# Editing a helical minibinder against ribosome-binding factor A

A tyrosine on a loop just ahead of the last helix stood out in the binding site on bacterial ribosome-binding factor A. The site also took in the nonpolar face of that helix, part of a sheet, and the protein's N-terminal segment.

Target sequence: MKLVTKRQARVGDLLARTIAEMIHRKIKDPRIDGVTITGVDVSMDLKIGRVFFCIHNEDNRDQAQQGLDSSAGYLRHELRKMLRLKNVPVLSFQYDTSFEYGSKIDSILEDIEKDEKPGS

Starting binder sequence: SLKEAADETEDVLIEFALLVKASNKKKEFLETLKALAYNFHYLARPFKAIVENGDTDEEKIQSLKEEFEELKALTESSIEEAQQ

Here is the predicted structure of the unmutated complex.
Amino acid sequence: MKLVTKRQARVGDLLARTIAEMIHRKIKDPRIDGVTITGVDVSMDLKIGRVFFCIHNEDNRDQAQQGLDSSAGYLRHELRKMLRLKNVPVLSFQYDTSFEYGSKIDSILEDIEKDEKPGS
Amino acid sequence: SLKEAADETEDVLIEFALLVKASNKKKEFLETLKALAYNFHYLARPFKAIVENGDTDEEKIQSLKEEFEELKALTESSIEEAQQ
Repeated sequence: MKLVTKRQARVGDLLARTIAEMIHRKIKDPRIDGVTITGVDVSMDLKIGRVFFCIHNEDNRDQAQQGLDSSAGYLRHELRKMLRLKNVPVLSFQYDTSFEYGSKIDSILEDIEKDEKPGS
Repeated sequence: SLKEAADETEDVLIEFALLVKASNKKKEFLETLKALAYNFHYLARPFKAIVENGDTDEEKIQSLKEEFEELKALTESSIEEAQQ
């Protein structure tokens, strides 16, 4: 397994933030209520985006998976419009079993980004 | 062990993140920190899958351990650069 390039990481971060916004603002599927997008792994050729998610109540994991899967085509279509990307990856949703690993790093990153961007 | 490699890598990455947070040059190192953090999550997912599924494929385990060690070394290099 090869380490991810800076370009793949930047594209993944952009997609994760944009997908999270769309889920909160545009999708009215109760199955995905409470879903948190934790990251997007983009393939080297940028054709596939694995979208990782978690949910506070793990009992709802299967319902969330189903709701996200049913929304994948809609989300991909909206991403193409919003990001001016001609080749938006096909989205594949996967539950994030690694959420505990890296959570402190993510918290520190959020703190740094708040300091760099007022009102982000 | 694979767990030790993952834990040690996380520790060094936390160290770098705190260094960047305290730095006057946050913008210079933030993209590198984000890329390293992204790679850590990328490796953590197959690691957790190995643990949860009880996977005993020694080549897969060793390969992932080496990737954590590589990420740790890259992070250590980034810490050295940020301290200059």

The binder was an 84-residue, three-helix protein. Each design was made from the best so far, called the incumbent, and compared with it. All structures and binding effects described here were computed, not measured.

## Design 1: Tyr38Trp

Tyr38Trp, in binder helix 2, had a neutral predicted effect. The tyrosine had lain against target Val4, Ala9 and Gly12 and hydrogen-bonded to target Val40 and Asp41. Tryptophan found no steady partner, and nearby binder residues also lost contacts. Why these losses cost so little was unclear. The starting binder remained the incumbent.

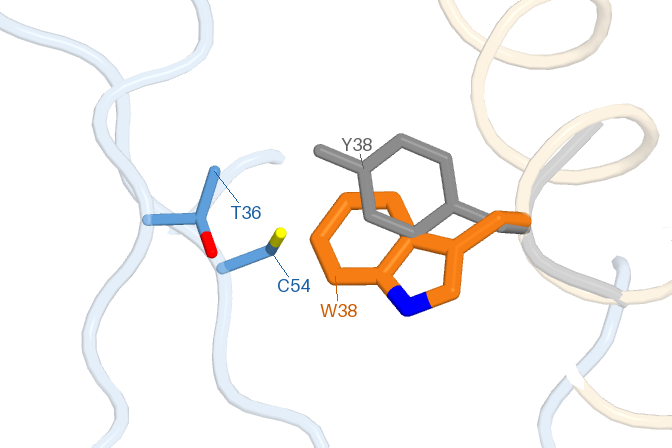
Tyr38Trp near target Thr36 and Cys54 (blue), with the old binder overlaid on the new pose, the old side chain gray and the new one orange. These views use one predicted model apiece and draw its polar contacts as dashes; only those that persist from model to model count as bonds in the text.

## Design 2: Ala6Val

The predicted effect of Ala6Val, in helix 1, was strongly positive. Alanine had only grazed target Tyr101, whereas valine rested against it. Its branched, nonpolar side chain probably covered the ring better, outweighing the loss of binder Asp7's hydrogen bond to the same tyrosine. Contacts shifted farther away too, with binder Leu43 reaching target Met1 and binder Leu71 reaching target Leu3, so the benefit may not have been wholly local. This design became the incumbent.

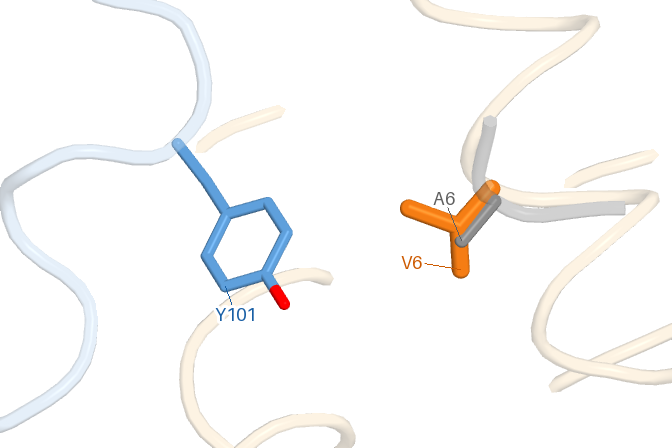
Ala6Val beside target Tyr101.

## Design 3: Ala35Tyr

Ala35Tyr, in helix 2, gave a positive predicted effect. Alanine had touched only target Lys6. Tyrosine extended along target Val4, Thr5, Lys6 and Ala9 and hydrogen-bonded to the Val4 backbone. A broad ring with a polar tip seemed to suit this stretch, where a loop entered a helix, even though binder Thr32 lost a hydrogen bond to target Lys6. Tyr35 joined Val6 in the incumbent.

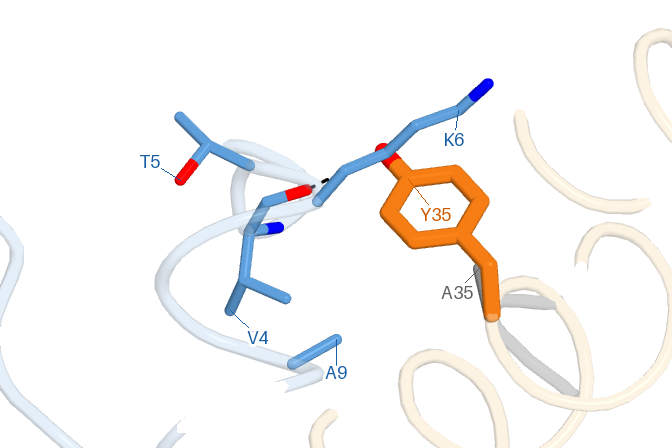
Ala35Tyr with target Val4, Thr5, Lys6 and Ala9.

## Design 4: Phe47Tyr

For Phe47Tyr, in helix 2, the predicted effect was neutral. Either ring lay against target Tyr101, and the added hydroxyl formed no hydrogen bond with the target. Phenylalanine apparently supplied the useful surface already, and it was retained.

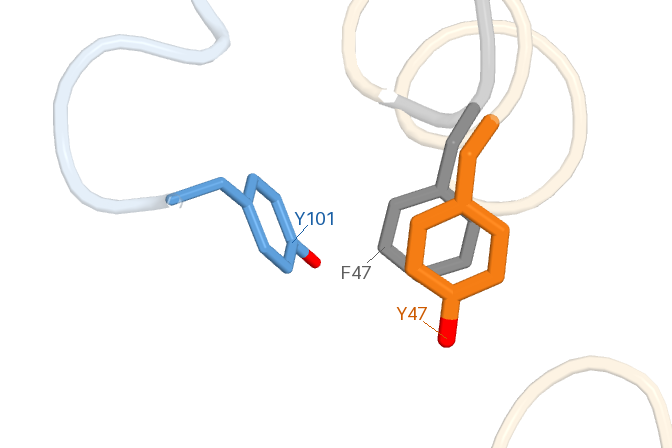
Phe47Tyr next to target Tyr101.

## Design 5: Tyr38Met

Tyr38Met had a negative predicted effect. In the incumbent, this tyrosine touched target Val4, Ala9 and Gly12 and hydrogen-bonded to the backbone of target Val40. Methionine kept only the Ala9 contact. A slim, flexible chain may have been a poor substitute for aromatic bulk, although lost contacts could not be the whole explanation, since tryptophan had shed them without penalty. The edit was dropped.

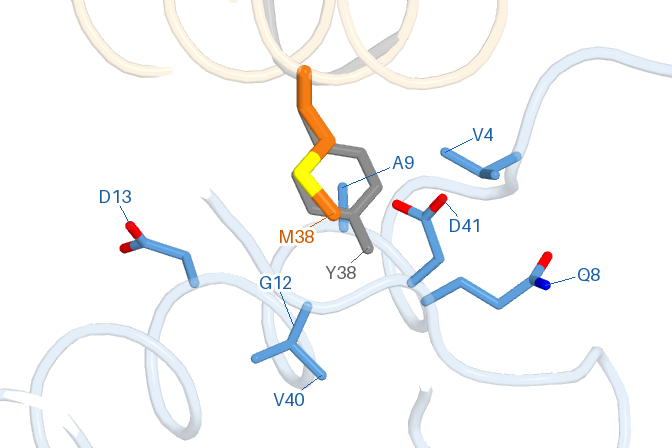
Tyr38Met among target Val4, Ala9, Gly12, Val40 and Asp41.

## Design 6: Arg45Val/Lys48Asp

Together, the helix 2 edits Arg45Val/Lys48Asp produced a strongly negative predicted effect. Binder Arg45 had formed salt bridges with target Asp41 and Asp96 while leaning on target Phe52, and valine retained only the Phe52 contact. Binder Asp48 hydrogen-bonded to target Thr97 and reached target Tyr101, but the lysine's salt bridge to target Glu100 disappeared.

Removing positive charge and adding a carboxylate beside this acidic surface probably hurt, although the comparison could not separate the edits. Neither was kept.

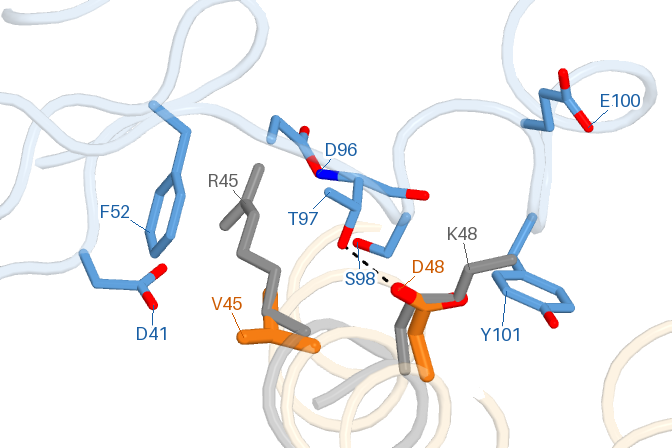
Arg45Val/Lys48Asp with target Asp41, Phe52, Asp96, Thr97, Glu100 and Tyr101.

## Design 7: Ile61Lys

Ile61Lys, in helix 3, left predicted binding essentially unchanged. Neither side chain made a lasting contact with the target, which probably explained why a charge could replace a nonpolar group here despite small shifts elsewhere. The incumbent stood.

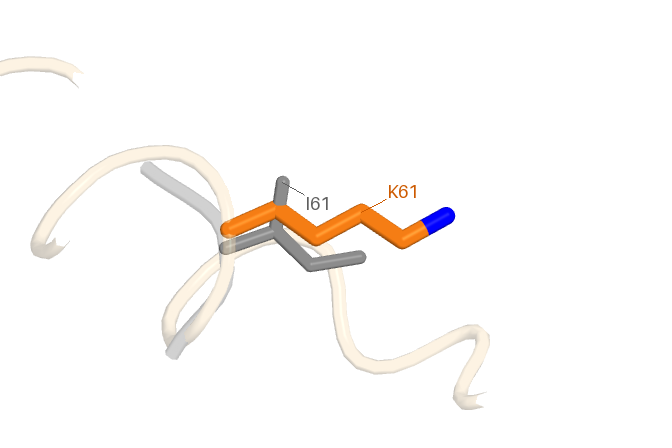
Ile61Lys, with no target residue close enough to be drawn.

## Design 8: Arg45Gly/Glu67Asn

The predicted effect of Arg45Gly/Glu67Asn was strongly negative. Glycine gave up the arginine's hold on target Asp41, Phe52 and Asp96. In binder helix 3, Asn67 stayed against target Met1 and added a hydrogen bond to its backbone. The missing salt bridges were the likelier cause, as design 6 had also removed them, but again the edits came as a pair. Both were discarded.

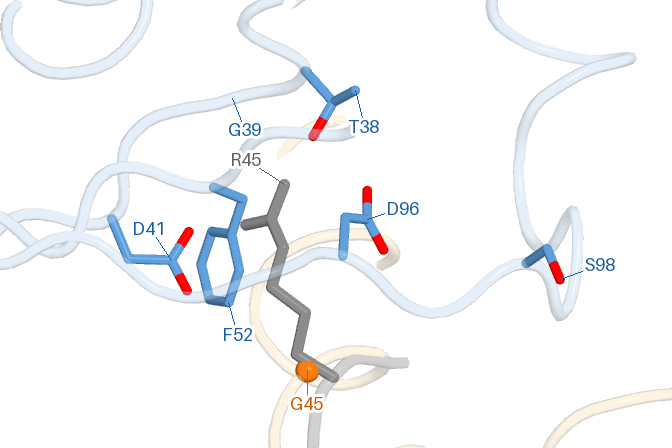
Arg45Gly opposite target Asp41, Phe52 and Asp96.

## Design 9: Tyr38Val

With Tyr38Val, the predicted effect was negative. Like methionine, valine reached only target Ala9, giving up the contacts with target Val4, Gly12 and Val40. Binder Tyr35 also lost touch with target Ala9. Valine's weak helix preference may have contributed, but the variants at this position collectively suggested a preference for a large aromatic side chain. The incumbent kept Tyr38.

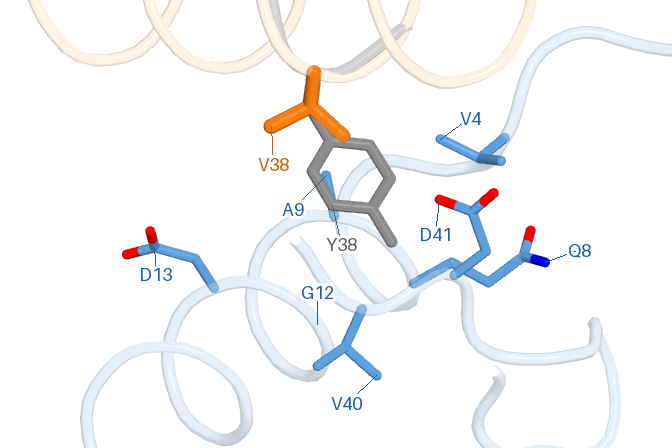
Tyr38Val among target Val4, Ala9, Gly12, Val40 and Asp41.

## Design 10: Glu10Ser/Tyr35Thr

Glu10Ser/Tyr35Thr had a large negative predicted effect. In binder helix 1, Glu10 had hydrogen-bonded to the backbone of target Gly102, whereas the shorter serine merely brushed target Ile105. Binder Thr35 touched only target Lys6, as the original alanine had, losing the tyrosine's wider coverage and its hydrogen bond to target Val4. Each edit thus removed a link to the target backbone, and either could have contributed. Neither was carried forward.

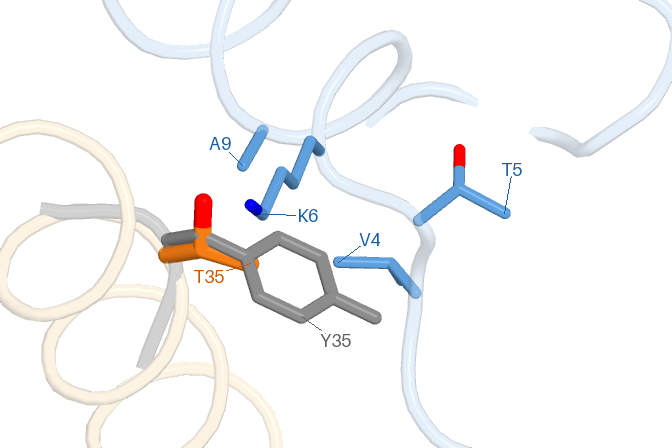
Tyr35Thr with target Val4, Thr5, Lys6 and Ala9.

## Design 11: Leu33Phe

Leu33Phe, in helix 2, was neutral in its predicted effect. Leucine had met target Leu109, and phenylalanine also reached target Ile105 and Ile112. Meanwhile, binder Glu31 lost its salt bridge to target Arg10. The extra nonpolar contact may have been offset, or may have added little to a face already well covered. Leucine stayed.

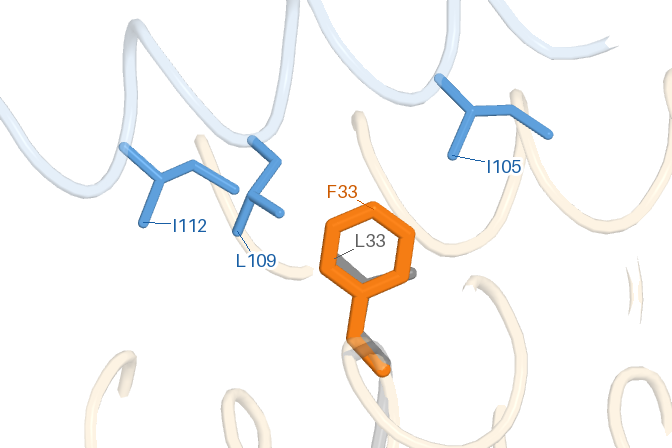
Leu33Phe against target Ile105, Leu109 and Ile112.

## Design 12: Ala37Trp

A strongly negative predicted effect followed from Ala37Trp, in helix 2. Alanine had sat just within reach of target Ile105 and Leu109. Tryptophan pressed against both and hydrogen-bonded to target Asp106, gains that did not explain the result. Its bulk may have disturbed the fit between closely spaced helices, consistent with binder Arg45 no longer nestling against target Asp41. The edit was rejected.

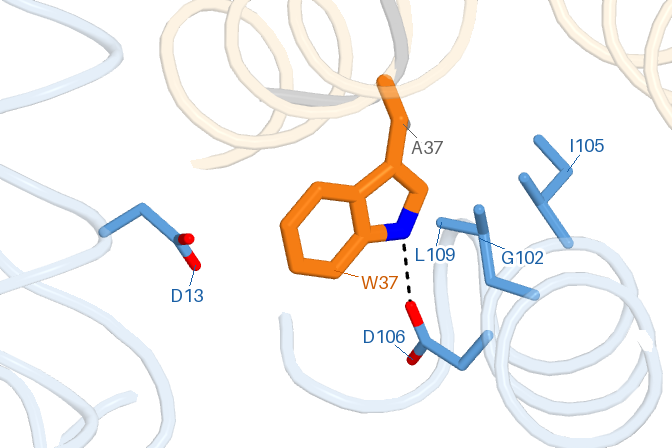
Ala37Trp beside target Ile105, Asp106 and Leu109.

## Design 13: Leu30Lys

Leu30Lys, in helix 2, made no appreciable difference to predicted binding. Lysine preserved the leucine's contact with target Ile112, presumably through its hydrocarbon stem, and formed a salt bridge with target Glu116. The bridge from binder Glu31 to target Arg10 vanished, perhaps canceling the gain. The incumbent was unchanged.

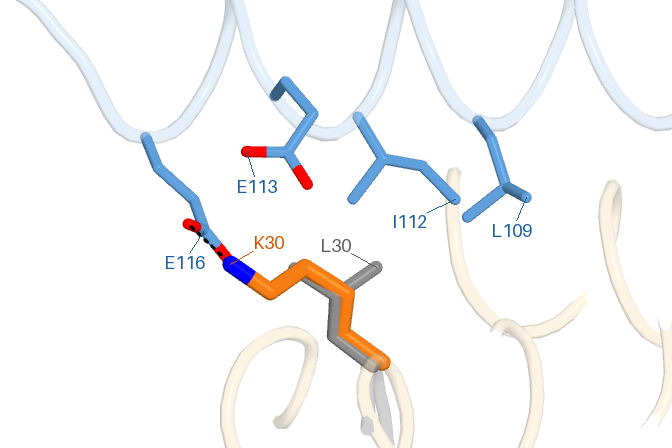
Leu30Lys with target Leu109, Ile112, Glu113 and Glu116.

## Design 14: Ala17Leu/Leu71Tyr

For Ala17Leu/Leu71Tyr, the predicted effect was strongly negative. In binder helix 1, Ala17 had rested on target Ile108, and leucine added target Ile105 and Leu109. However, binder Val20 and Leu30 lost target Ile112, and binder Lys21 lost target Ile108. In binder helix 3, Tyr71 touched target Leu3 as leucine had.

The larger residue at binder position 17 may have pushed its neighbors off the target helix, though a cost from the tyrosine could not be excluded. Both edits were dropped.

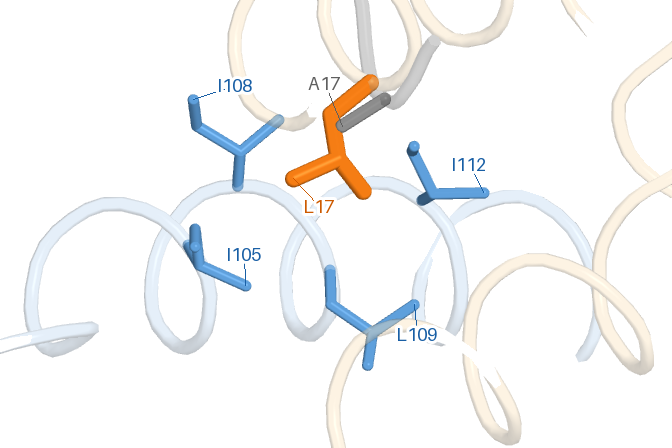
Ala17Leu facing target Ile105, Ile108, Leu109 and Ile112.

## Design 15: Leu30Phe

Leu30Phe had a neutral predicted effect. The ring kept the contact with target Ile112 and spread onto target Leu109 and Glu113, while binder Glu31 and Lys34 lost their respective salt bridges to target Arg10 and Glu113. Added surface contact seemed to be traded for charge pairing, and the edit was not adopted.

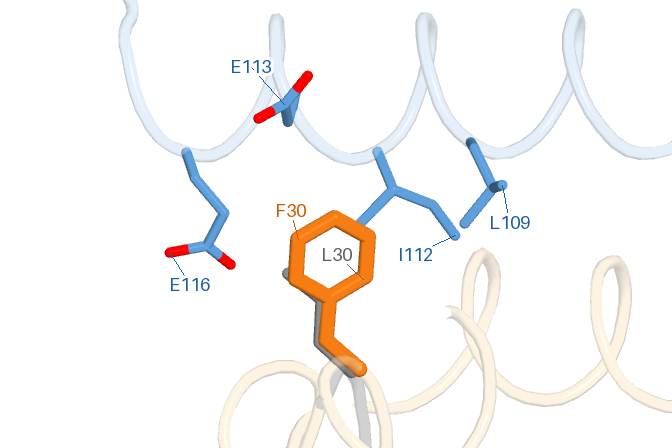
Leu30Phe with target Leu109, Ile112, Glu113 and Glu116.

## Design 16: Arg45Gly

The predicted effect of Arg45Gly alone was strongly negative. The salt bridges to target Asp41 and Asp96 disappeared along with the contact to target Phe52, and binder Lys48 lost its bridge to target Glu100. This edit was therefore sufficient for a decline like that of design 8. Glycine may have loosened the helix, but the valine in design 6 also pointed toward the loss of a long, positively charged side chain. The incumbent kept Arg45.

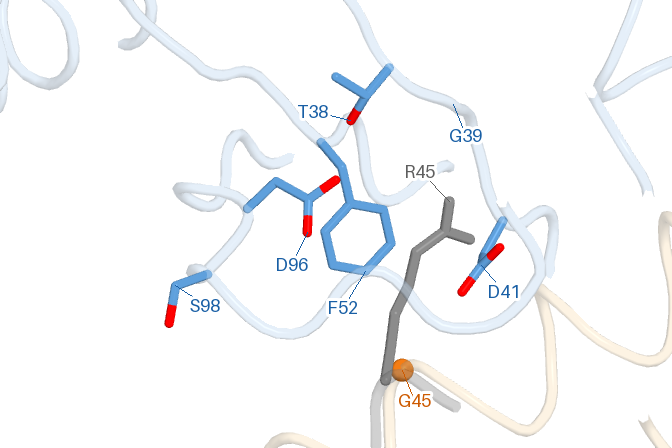
Arg45Gly near target Asp41, Phe52 and Asp96.

## Design 17: Lys48Val/Glu67Ala

Lys48Val/Glu67Ala yielded a positive predicted effect. Binder Val48 gave up the salt bridge to target Glu100, stayed against target Thr97 and Ser98, and gained target Tyr101. Binder Ala67 only skimmed target Met1, where glutamate had rested, but binder Leu43 now touched that methionine and binder Ser63 hydrogen-bonded to its backbone.

Valine may have given the target tyrosine a better nonpolar partner, and alanine may have made room for the target's N-terminus. Neither edit was tested alone, and both entered the incumbent.

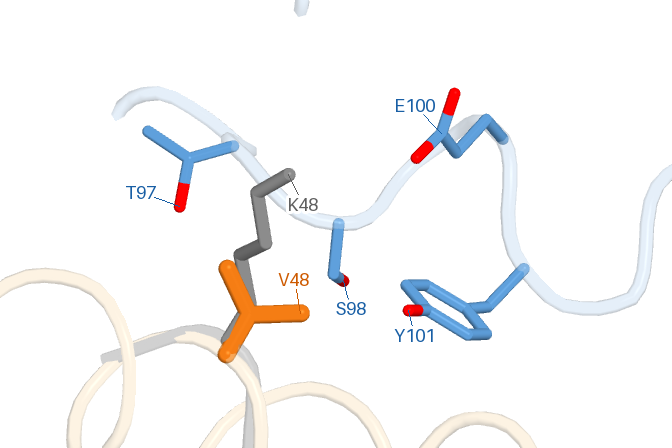
Lys48Val beside target Thr97, Ser98, Glu100 and Tyr101.

## Design 18: Leu30Phe

On the new incumbent, Leu30Phe again had a neutral predicted effect. Phenylalanine added target Leu109 and Glu113 to the leucine's contact with target Ile112, while binder Lys34 lost its salt bridge to target Glu113. The exchange appeared to balance out as before, and leucine was retained.

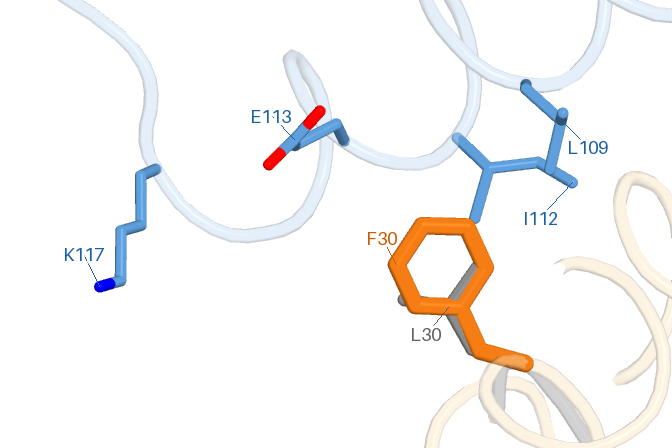
Leu30Phe with target Leu109, Ile112, Glu113 and Lys117.

## What the predictions favored

The best binder was design 17, carrying Ala6Val/Ala35Tyr/Lys48Val/Glu67Ala. Relative to the start, the predicted effect was strongly positive, and the interface was modeled with confidence.

Final binder sequence: SLKEAVDETEDVLIEFALLVKASNKKKEFLETLKYLAYNFHYLARPFVAIVENGDTDEEKIQSLKEAFEELKALTESSIEEAQQ

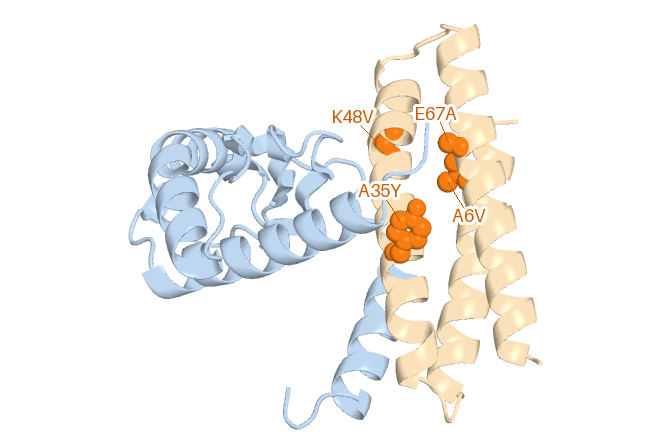
The final complex, with the target pale blue, the binder pale orange and the side chains that differ from the start shown as orange spheres.

Around target Tyr101, the predictions favored nonpolar binder side chains: valine at position 6, an aromatic ring at 47, and valine at 48 when accompanied by alanine at 67. Along the target's N-terminal segment they favored large aromatics at binder positions 35 and 38, where tyrosine combined broad contact with hydrogen bonding to the target backbone. The acidic patch at target Asp41 and Asp96 was best served by arginine at binder position 45.

Against the target's last helix, leucines sufficed at binder positions 30 and 33, and alanine was preferred at 37 and, less certainly, at 17. The changes to avoid, by these predictions, were removing the binder's Arg45, shrinking its Tyr35 or Tyr38, and adding bulk where a small side chain already met that helix.